# Recognition of GrpE by a two-helix minibinder

A phenylalanine on a β-strand of the Streptomyces nucleotide exchange factor GrpE marks a site where strands and loops meet leucine-rich helices. A 63-residue minibinder lies across this surface. Every structure and outcome described here is a computed prediction, untested by experiment.

Target: MTQPADPLRIDEQERLLAARPEPPQGVVWRLLRERAQAADAAVAETHRQAGEHKNAFEHFARDVANALHGLHGVTAATAADALPSLTAKLAKALEGSGARFLDPAGEPYEEVEMWADVVGSEQRAGLERAVVAETLQPGLLMADGKLAQRARVYLAVPPAVPERQDGQSERTGQAEQAEQAEQKEQEREGEQE

Starting binder: MSKEEEEKEAAIRILESMKNSLENFLKEYKKRNPNSSEETELIIELTRILIDAIEKKIKELES

The predicted pose of the binder on its target:
């Protein structure tokens, strides 16, 4: 039995050809559009379904092109300003595949702990709960709902001893605080900032 | 270490994180789509183009 492989077999042949050595950027764009059109032909469905498939592909390709353009413009001098936007463009492009980057920065850790690994932490005054201070690696959620990559984060946590020192620290900390304060003041005069 | 050097090092770390995450996405996406469709292969190719471009930018910034 010959499968109705004409749509799928044609796509496979074209896909093998498209997997050849990476072409120049302009050729990549042309190839991508040809693939979208071939995908329409692979399914003898209504123009509506073909149009929806083609539109999704064109959005993905456009988002990648925008990310490549943004990346090309990054220099050492512009990087701090350009990279947040580039990161957003990459995350947006990935959504065309159904996958999502998950950035827990700023979130309470307890809300993200199921999918975020802690690499380190710092104590920070004024916090009542641990929060994600920095995302070193985003989470990656695949289209099937599975978490393919856990986020890796640095936390900001409340101090181990409350900063207001509710009387209890007076007994233990009087000698330690005076001794530490003198050492820190002497050394910190050279590094306080 | 100058502010410019710190910003460059931070930029490289962000780019490396992007590259590594896209590489992991590509690995996991291929596992989930072993019978490639036209759209699947295109997503794979575009992702590789992104990864390669990021890698080149990292090298440019390091030099």
């Amino acid at each position: 039995m010959t499968q109705p492989a004409d749509p799928l077999r044609i796509d496979e042949q074209e896909r093998l050809l498209a997997a050849r050595p990476e072409p120049p950027q302009g050729v990549v764009w042309r190839l991508l559009r040809e693939r979208a059109q071939a995908a329409d032909a692979a399914v003898a469905e209504t123009h509506r379904q073909a149009g929806e498939h083609k539109n999704a592909f064109e959005h993905f390709a456009r988002d990648v092109a925008n990310a490549l353009h943004g990346l090309h413009g990054v220099t050492a001098a512009t990087a701090a300003d350009a990279l947040p936007s580039l990161t957003a463009k990459l995350a947006k492009a990935l959504e065309g595949s159904g996958a999502r980057f998950l950035d827990p920065a700023g979130e309470p850790y307890e809300e993200v702990e199921m999918w975020a690994d802690v690499v380190g932490s710092e104590q920070r005054a004024g916090l009542e709960r641990a929060v994600v201070a920095e995302t070193l690696q985003p989470g990656l959620l695949m289209a099937d709902g599975k978490l393919a990559q856990r986020a890796r984060v640095y936390l900001a946590v409340p101090p181990a001893v409350p900063e207001r020192q509710d009387g209890q620290s007076e007994r233990t900390g009087q000698a330690e605080q005076a001794e530490q304060a003198e050492q820190k003041e002497q050394e910190r005069e050279g590094e306080q900032e | 270490m100058s502010k410019e050097e710190e910003e460059k090092e931070a930029a490289i770390r962000i780019l490396e994180s992007m590259k590594n995450s896209l590489e992991n996405f590509l690995k996991e996406y291929k596992k989930r789509n072993p019978n490639s469709s036209e759209e699947t292969e295109l997503i794979i190719e575009l992702t590789r183009i992104l990864i390669d471009a990021i890698e080149k930018k990292i090298k440019e910034l390091e030099s």

Each variant is compared with its parent, the best design up to that point.

## 1. A53Y

All told, the A53Y variant is predicted to bind about as well as the parent, which is retained. In binder helix 2, Ala53 only grazes target Leu68 and Leu71. Tyrosine rests against both, reaches target Pro24 and hydrogen-bonds to His72. However, the binder's Ile49 loses Leu68 and its Lys57 loses Leu71, so gains and losses may cancel.

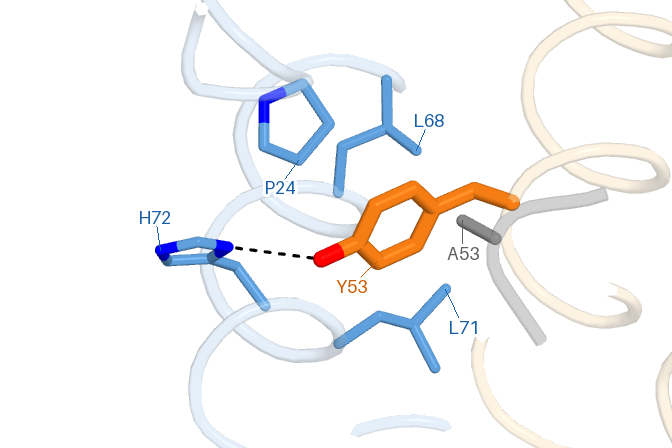
A53Y, with the old side chain gray, the new one orange, and target Pro24, Leu68, Leu71 and His72 blue. In every panel, a dashed line is a polar contact in that particular model; a bond that most other predictions lack is treated as absent in the text.

## 2. M18L

Once M18L is introduced, the design is predicted to bind more tightly and becomes the parent. Met18, in binder helix 1, lies against target Leu86, Thr87 and Leu90, whereas leucine here engages only Leu90. The contacts do not explain the gain, though a less flexible hydrophobic side chain may cost less to immobilize.

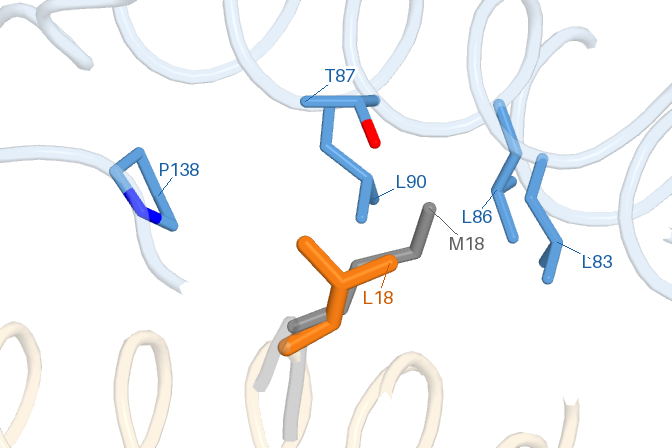
M18L with target Leu83, Leu86, Thr87, Leu90 and Pro138.

## 3. S17Q+I49M

From what the model says, S17Q+I49M likely diminishes binding, and it is discarded. Binder Ser17 hydrogen-bonds to the backbone of target Leu136, while glutamine merely leans on that residue. In helix 2, Met49 loosens the contact isoleucine makes with target Leu68. Either loss could be responsible.

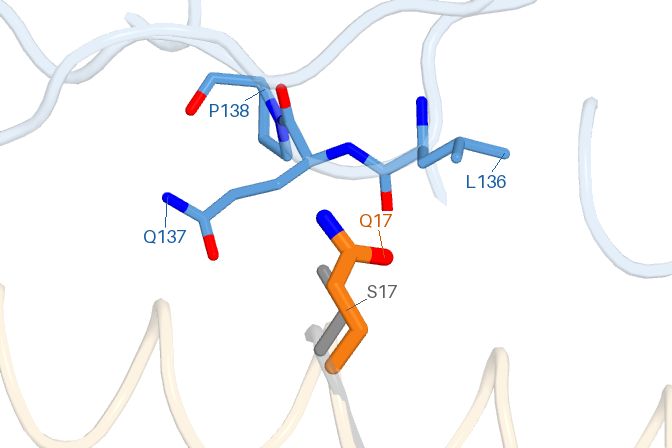
S17Q with target Leu136, Gln137 and Pro138.

## 4. A11L+K57M

Predicted affinity for A11L+K57M is severely compromised, and the parent stays. No reliable complex emerges. In the parent, Ala11 skims target Ala79 and Leu83, while Lys57 hydrogen-bonds to the target backbone at His72 and Val74. Methionine cannot donate those bonds, and leucine may crowd the target, but the effects cannot be separated.

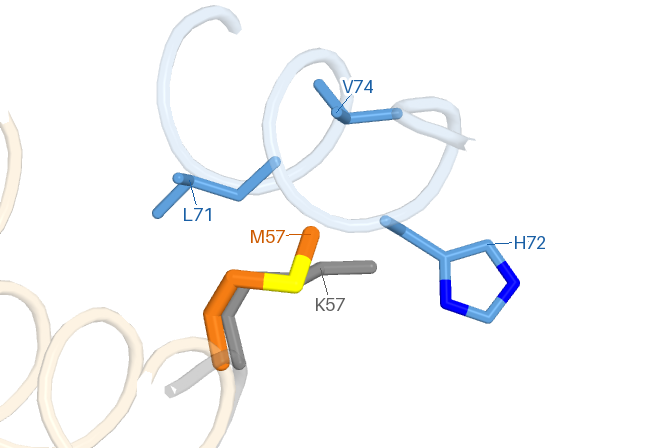
K57M with target Leu71, His72 and Val74.

## 5. R13H+S21H

With R13H+S21H on the binder, computed binding falls far below the parent's, and the pair is dropped. The variant's placement is uncertain. The parent's Arg13 has no persistent partner, but its Ser21 sits against target Phe101 and hydrogen-bonds to Gln149. A bulky ring at position 21 is therefore the likelier cause, although this is not isolated.

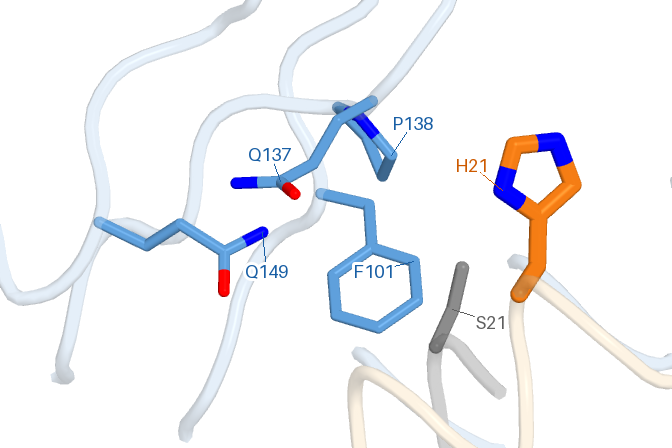
S21H with target Phe101, Gln137, Pro138 and Gln149.

## 6. A11S

Overall, the A11S variant is predicted to bind more weakly and is set aside. Like alanine, serine only brushes target Ala79 and Leu83, and it also approaches Ala80. A hydroxyl may be poorly compensated in these nonpolar surroundings. Farther along helix 1, Asn24 loses its hydrogen bond to the backbone of target Ala148.

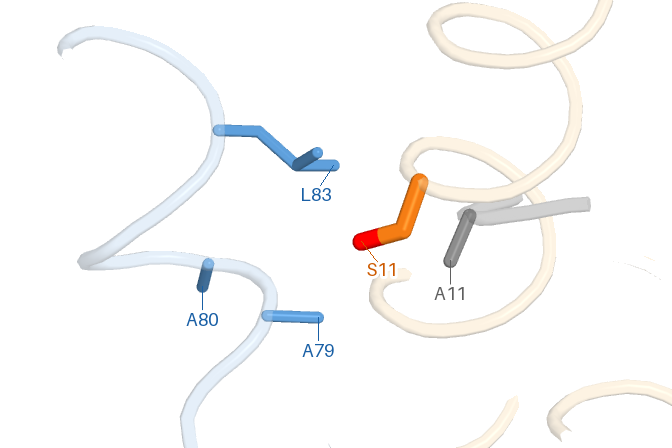
A11S with target Ala79, Ala80 and Leu83.

## 7. S21T

Once S21T is introduced, modelled binding tightens, and the mutation is carried forward. Threonine preserves the hydrogen bond to target Gln149 and the contact with Phe101, while adding packing against Leu140 and Gln149. Its extra methyl group plausibly fills space without sacrificing the hydroxyl. Binder Asn24 again loses its bond to target Ala148, suggesting that this bond is dispensable.

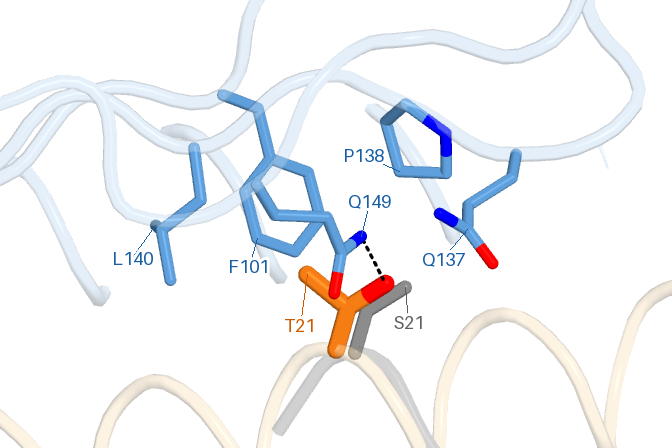
S21T with target Phe101, Gln137, Pro138, Leu140 and Gln149.

## 8. L50A

According to the model, L50A likely has little effect on binding, so leucine stays. Leu50 in binder helix 2 nestles among target Val64, Leu68 and Leu90, whereas alanine hardly reaches them. Neighbouring packing also thins, while binder Asn20 gains a hydrogen bond to target Gln137. The contacts do not readily explain this tolerance.

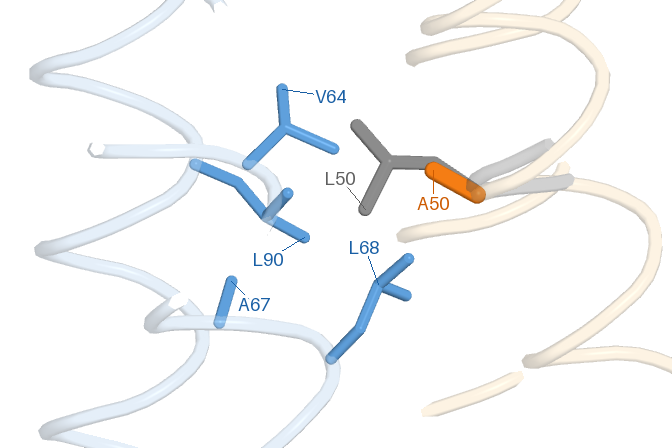
L50A with target Val64, Ala67, Leu68 and Leu90.

## 9. E5H+S17L

Expected affinity for E5H+S17L is compromised, and neither mutation is kept. Binder position 5 makes no lasting contact in either form. Leu17 only skirts target Leu136 and Gln137, and the hydrogen bond to the Leu136 backbone disappears. Both replacements of Ser17 thus point to a useful hydroxyl, though each comes with another mutation.

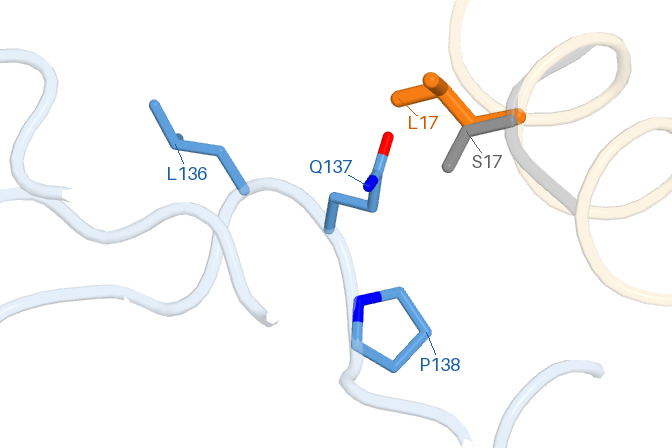
S17L with target Leu136, Gln137 and Pro138.

## 10. L46Y+A53G

With L46Y+A53G on the binder, predicted binding is level with the parent, which remains. Tyr46 in helix 2 covers target Phe60, Ala61 and Val64, as leucine does, and Gly53 gives up only a marginal contact with target Leu68. The hydrophobic patch appears to accept an aromatic ring without clearly rewarding it.

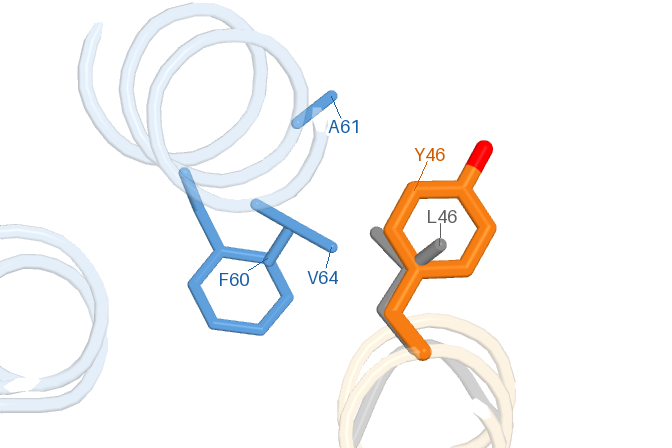
L46Y with target Phe60, Ala61 and Val64.

## 11. F25S+I43V

All told, the F25S+I43V variant binds more weakly in the model and is not retained. Binder Phe25 spans target Leu94, Ser97, Ala99 and Met142, a largely nonpolar surface that serine is too small to cover. Binder Val43 keeps isoleucine's contact with target Phe60, making the missing ring the more probable cause.

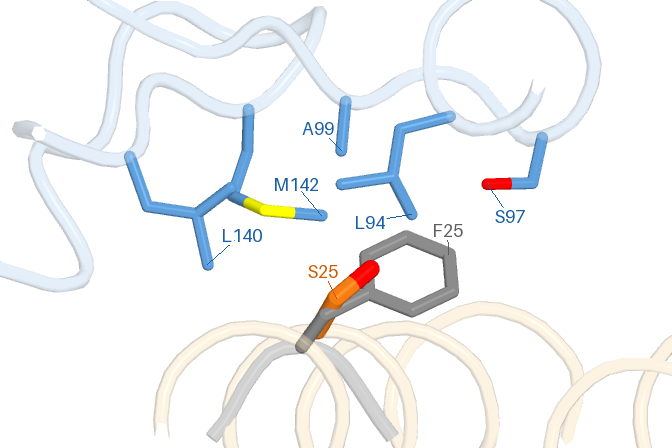
F25S with target Leu94, Ser97, Ala99, Leu140 and Met142.

## 12. Y29F

Once Y29F is introduced, predicted binding is neither tighter nor weaker, and tyrosine stays. Either ring at this helix 1 position makes only glancing contact with target Ser97 and Met142, so the hydroxyl seems to contribute little.

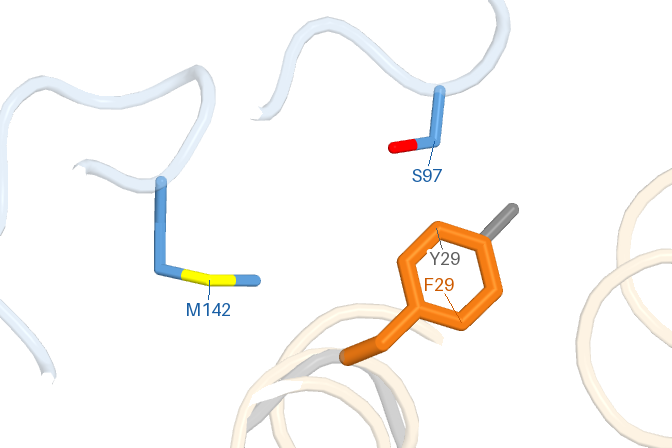
Y29F with target Ser97 and Met142, the old binder superimposed on the new pose.

## 13. E39Y+I43T

From what the model says, E39Y+I43T likely enhances binding, and both mutations enter the parent. Glu39 in binder helix 2 scarcely meets target His53 and Phe57, whereas tyrosine settles against both and against Lys54. Thr43 maintains the contact with target Phe60. Binder Leu46 trades target Val64 for Phe57, and binder Ile49 leaves Leu68. Aromatic packing by Tyr39 is a plausible explanation, but neither mutation is tested alone.

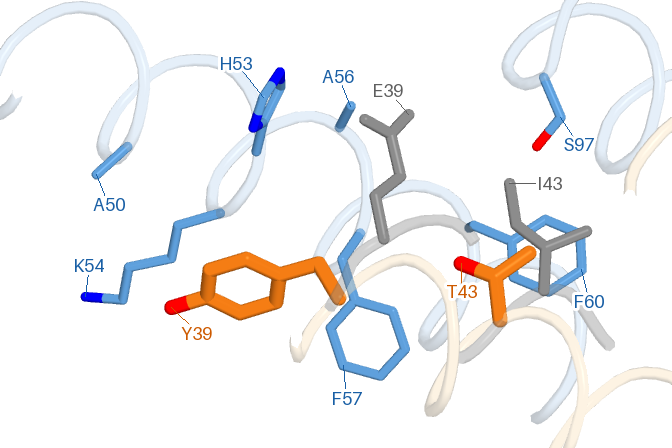
E39Y+I43T with target Ala50, His53, Lys54, Ala56, Phe57, Phe60 and Ser97.

## 14. R32M

Computed affinity for R32M is essentially unaltered, and arginine is kept. Binder Arg32 forms a salt bridge with target Asp144 and lies along Met142 and Lys146. Methionine touches Met142 and Asp144 without pairing charges. The bridge may be worth little, as is common when water competes for charged groups.

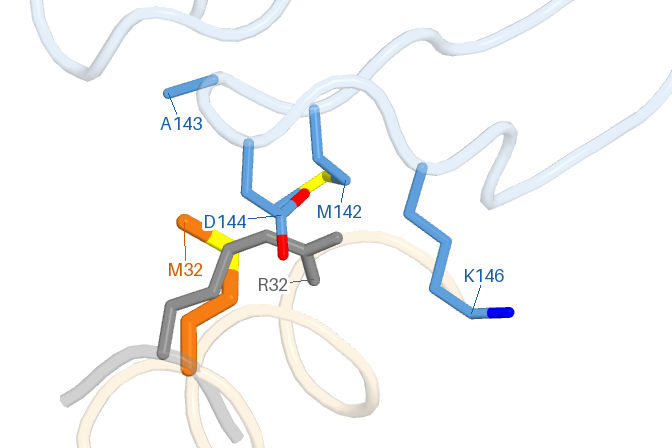
R32M with target Met142, Ala143, Asp144 and Lys146.

## 15. N20M

With N20M on the binder, modelled binding is flat, and the parent stands. Asparagine and methionine both sit at the fringe of target Gln137 and Gln149, apparently too loosely engaged for their polarity to matter.

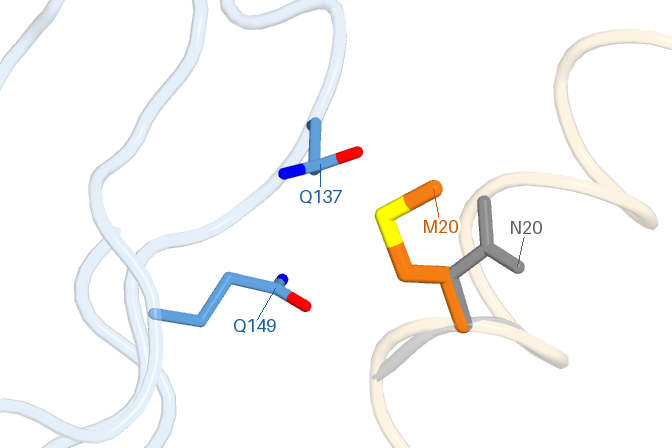
N20M with target Gln137 and Gln149.

## 16. A53G

On balance, the A53G variant is predicted to bind no differently, and alanine remains. Glycine loses a faint contact with target Leu68 but still grazes Leu71, while binder Leu46 regains target Val64. Since tyrosine is also neutral here, side-chain size seems unimportant at position 53.

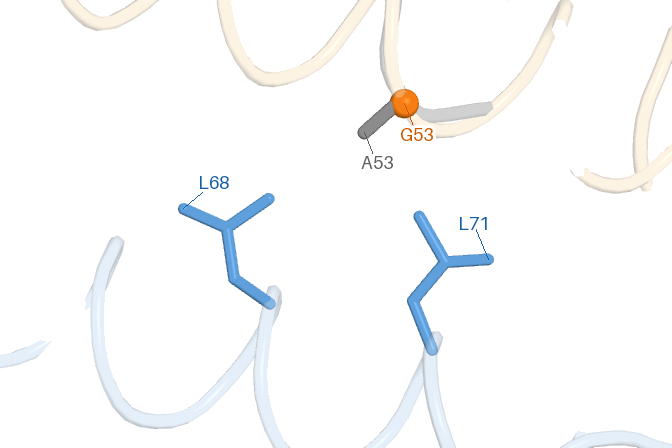
A53G with target Leu68 and Leu71.

## 17. L18H+L22E

Once L18H+L22E is introduced, the design is predicted to be a far weaker binder and is rejected. It has no dependable bound arrangement. In the parent, Leu18 contacts target Leu86, Thr87 and Leu90, and Leu22 meets target Leu94. Burying polar or charged groups there probably carries a steep desolvation cost, though each mutation's share is unknown.

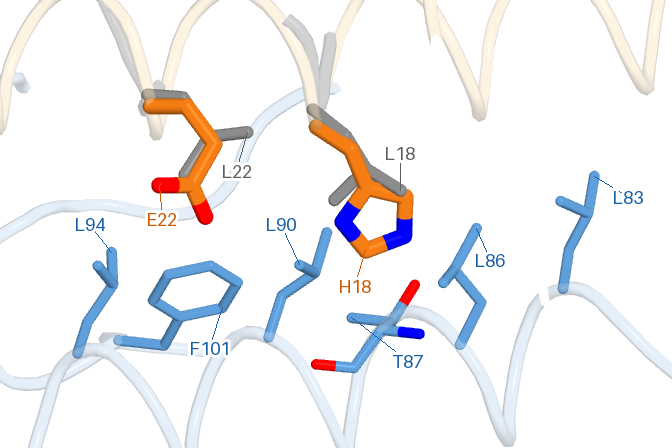
L18H+L22E superimposed on the parent's pose, with target Leu83, Leu86, Thr87, Leu90, Leu94 and Phe101.

## The resulting design

The best design carries M18L+S21T+E39Y+I43T. It is predicted to bind far better than the starting binder, with a confidently modelled interface.

Final binder: MSKEEEEKEAAIRILESLKNTLENFLKEYKKRNPNSSEYTELTIELTRILIDAIEKKIKELES

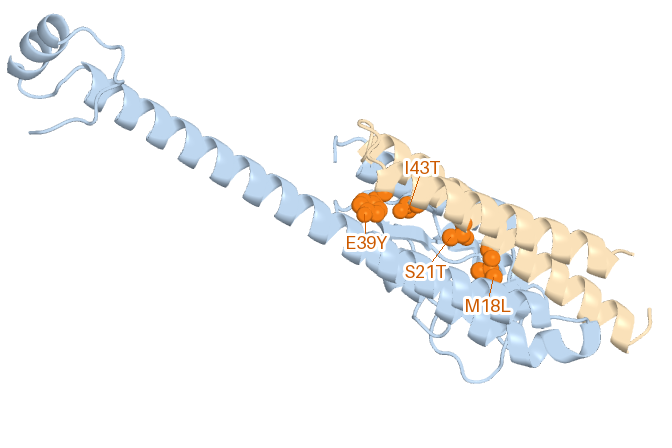
The final complex, with the target pale blue, the binder pale orange and side chains that differ from the start as orange spheres.

On binder helix 1, the predictions favor hydrophobic Leu18, Leu22 and Phe25 facing the target surface around Leu90 and Leu94. They also favor small hydroxyl side chains: Ser17 for the backbone of target Leu136, and Thr21 beside target Phe101 and Gln149. On helix 2, they favor Tyr39 with Thr43 near target Phe57 and Phe60, and retaining Lys57 as a donor to the target backbone. Of these preferences, only Leu18 and Thr21 rest on single mutations.

The predictions argue against serine at binder position 11 and, from paired mutations, against polar replacements at 18, 22 and 25, larger side chains at 17 and a ring at 21. Binder positions 20, 29, 32, 46, 50 and 53 tolerate the changes tried, so adding or removing a contact does not by itself mean a change in predicted affinity.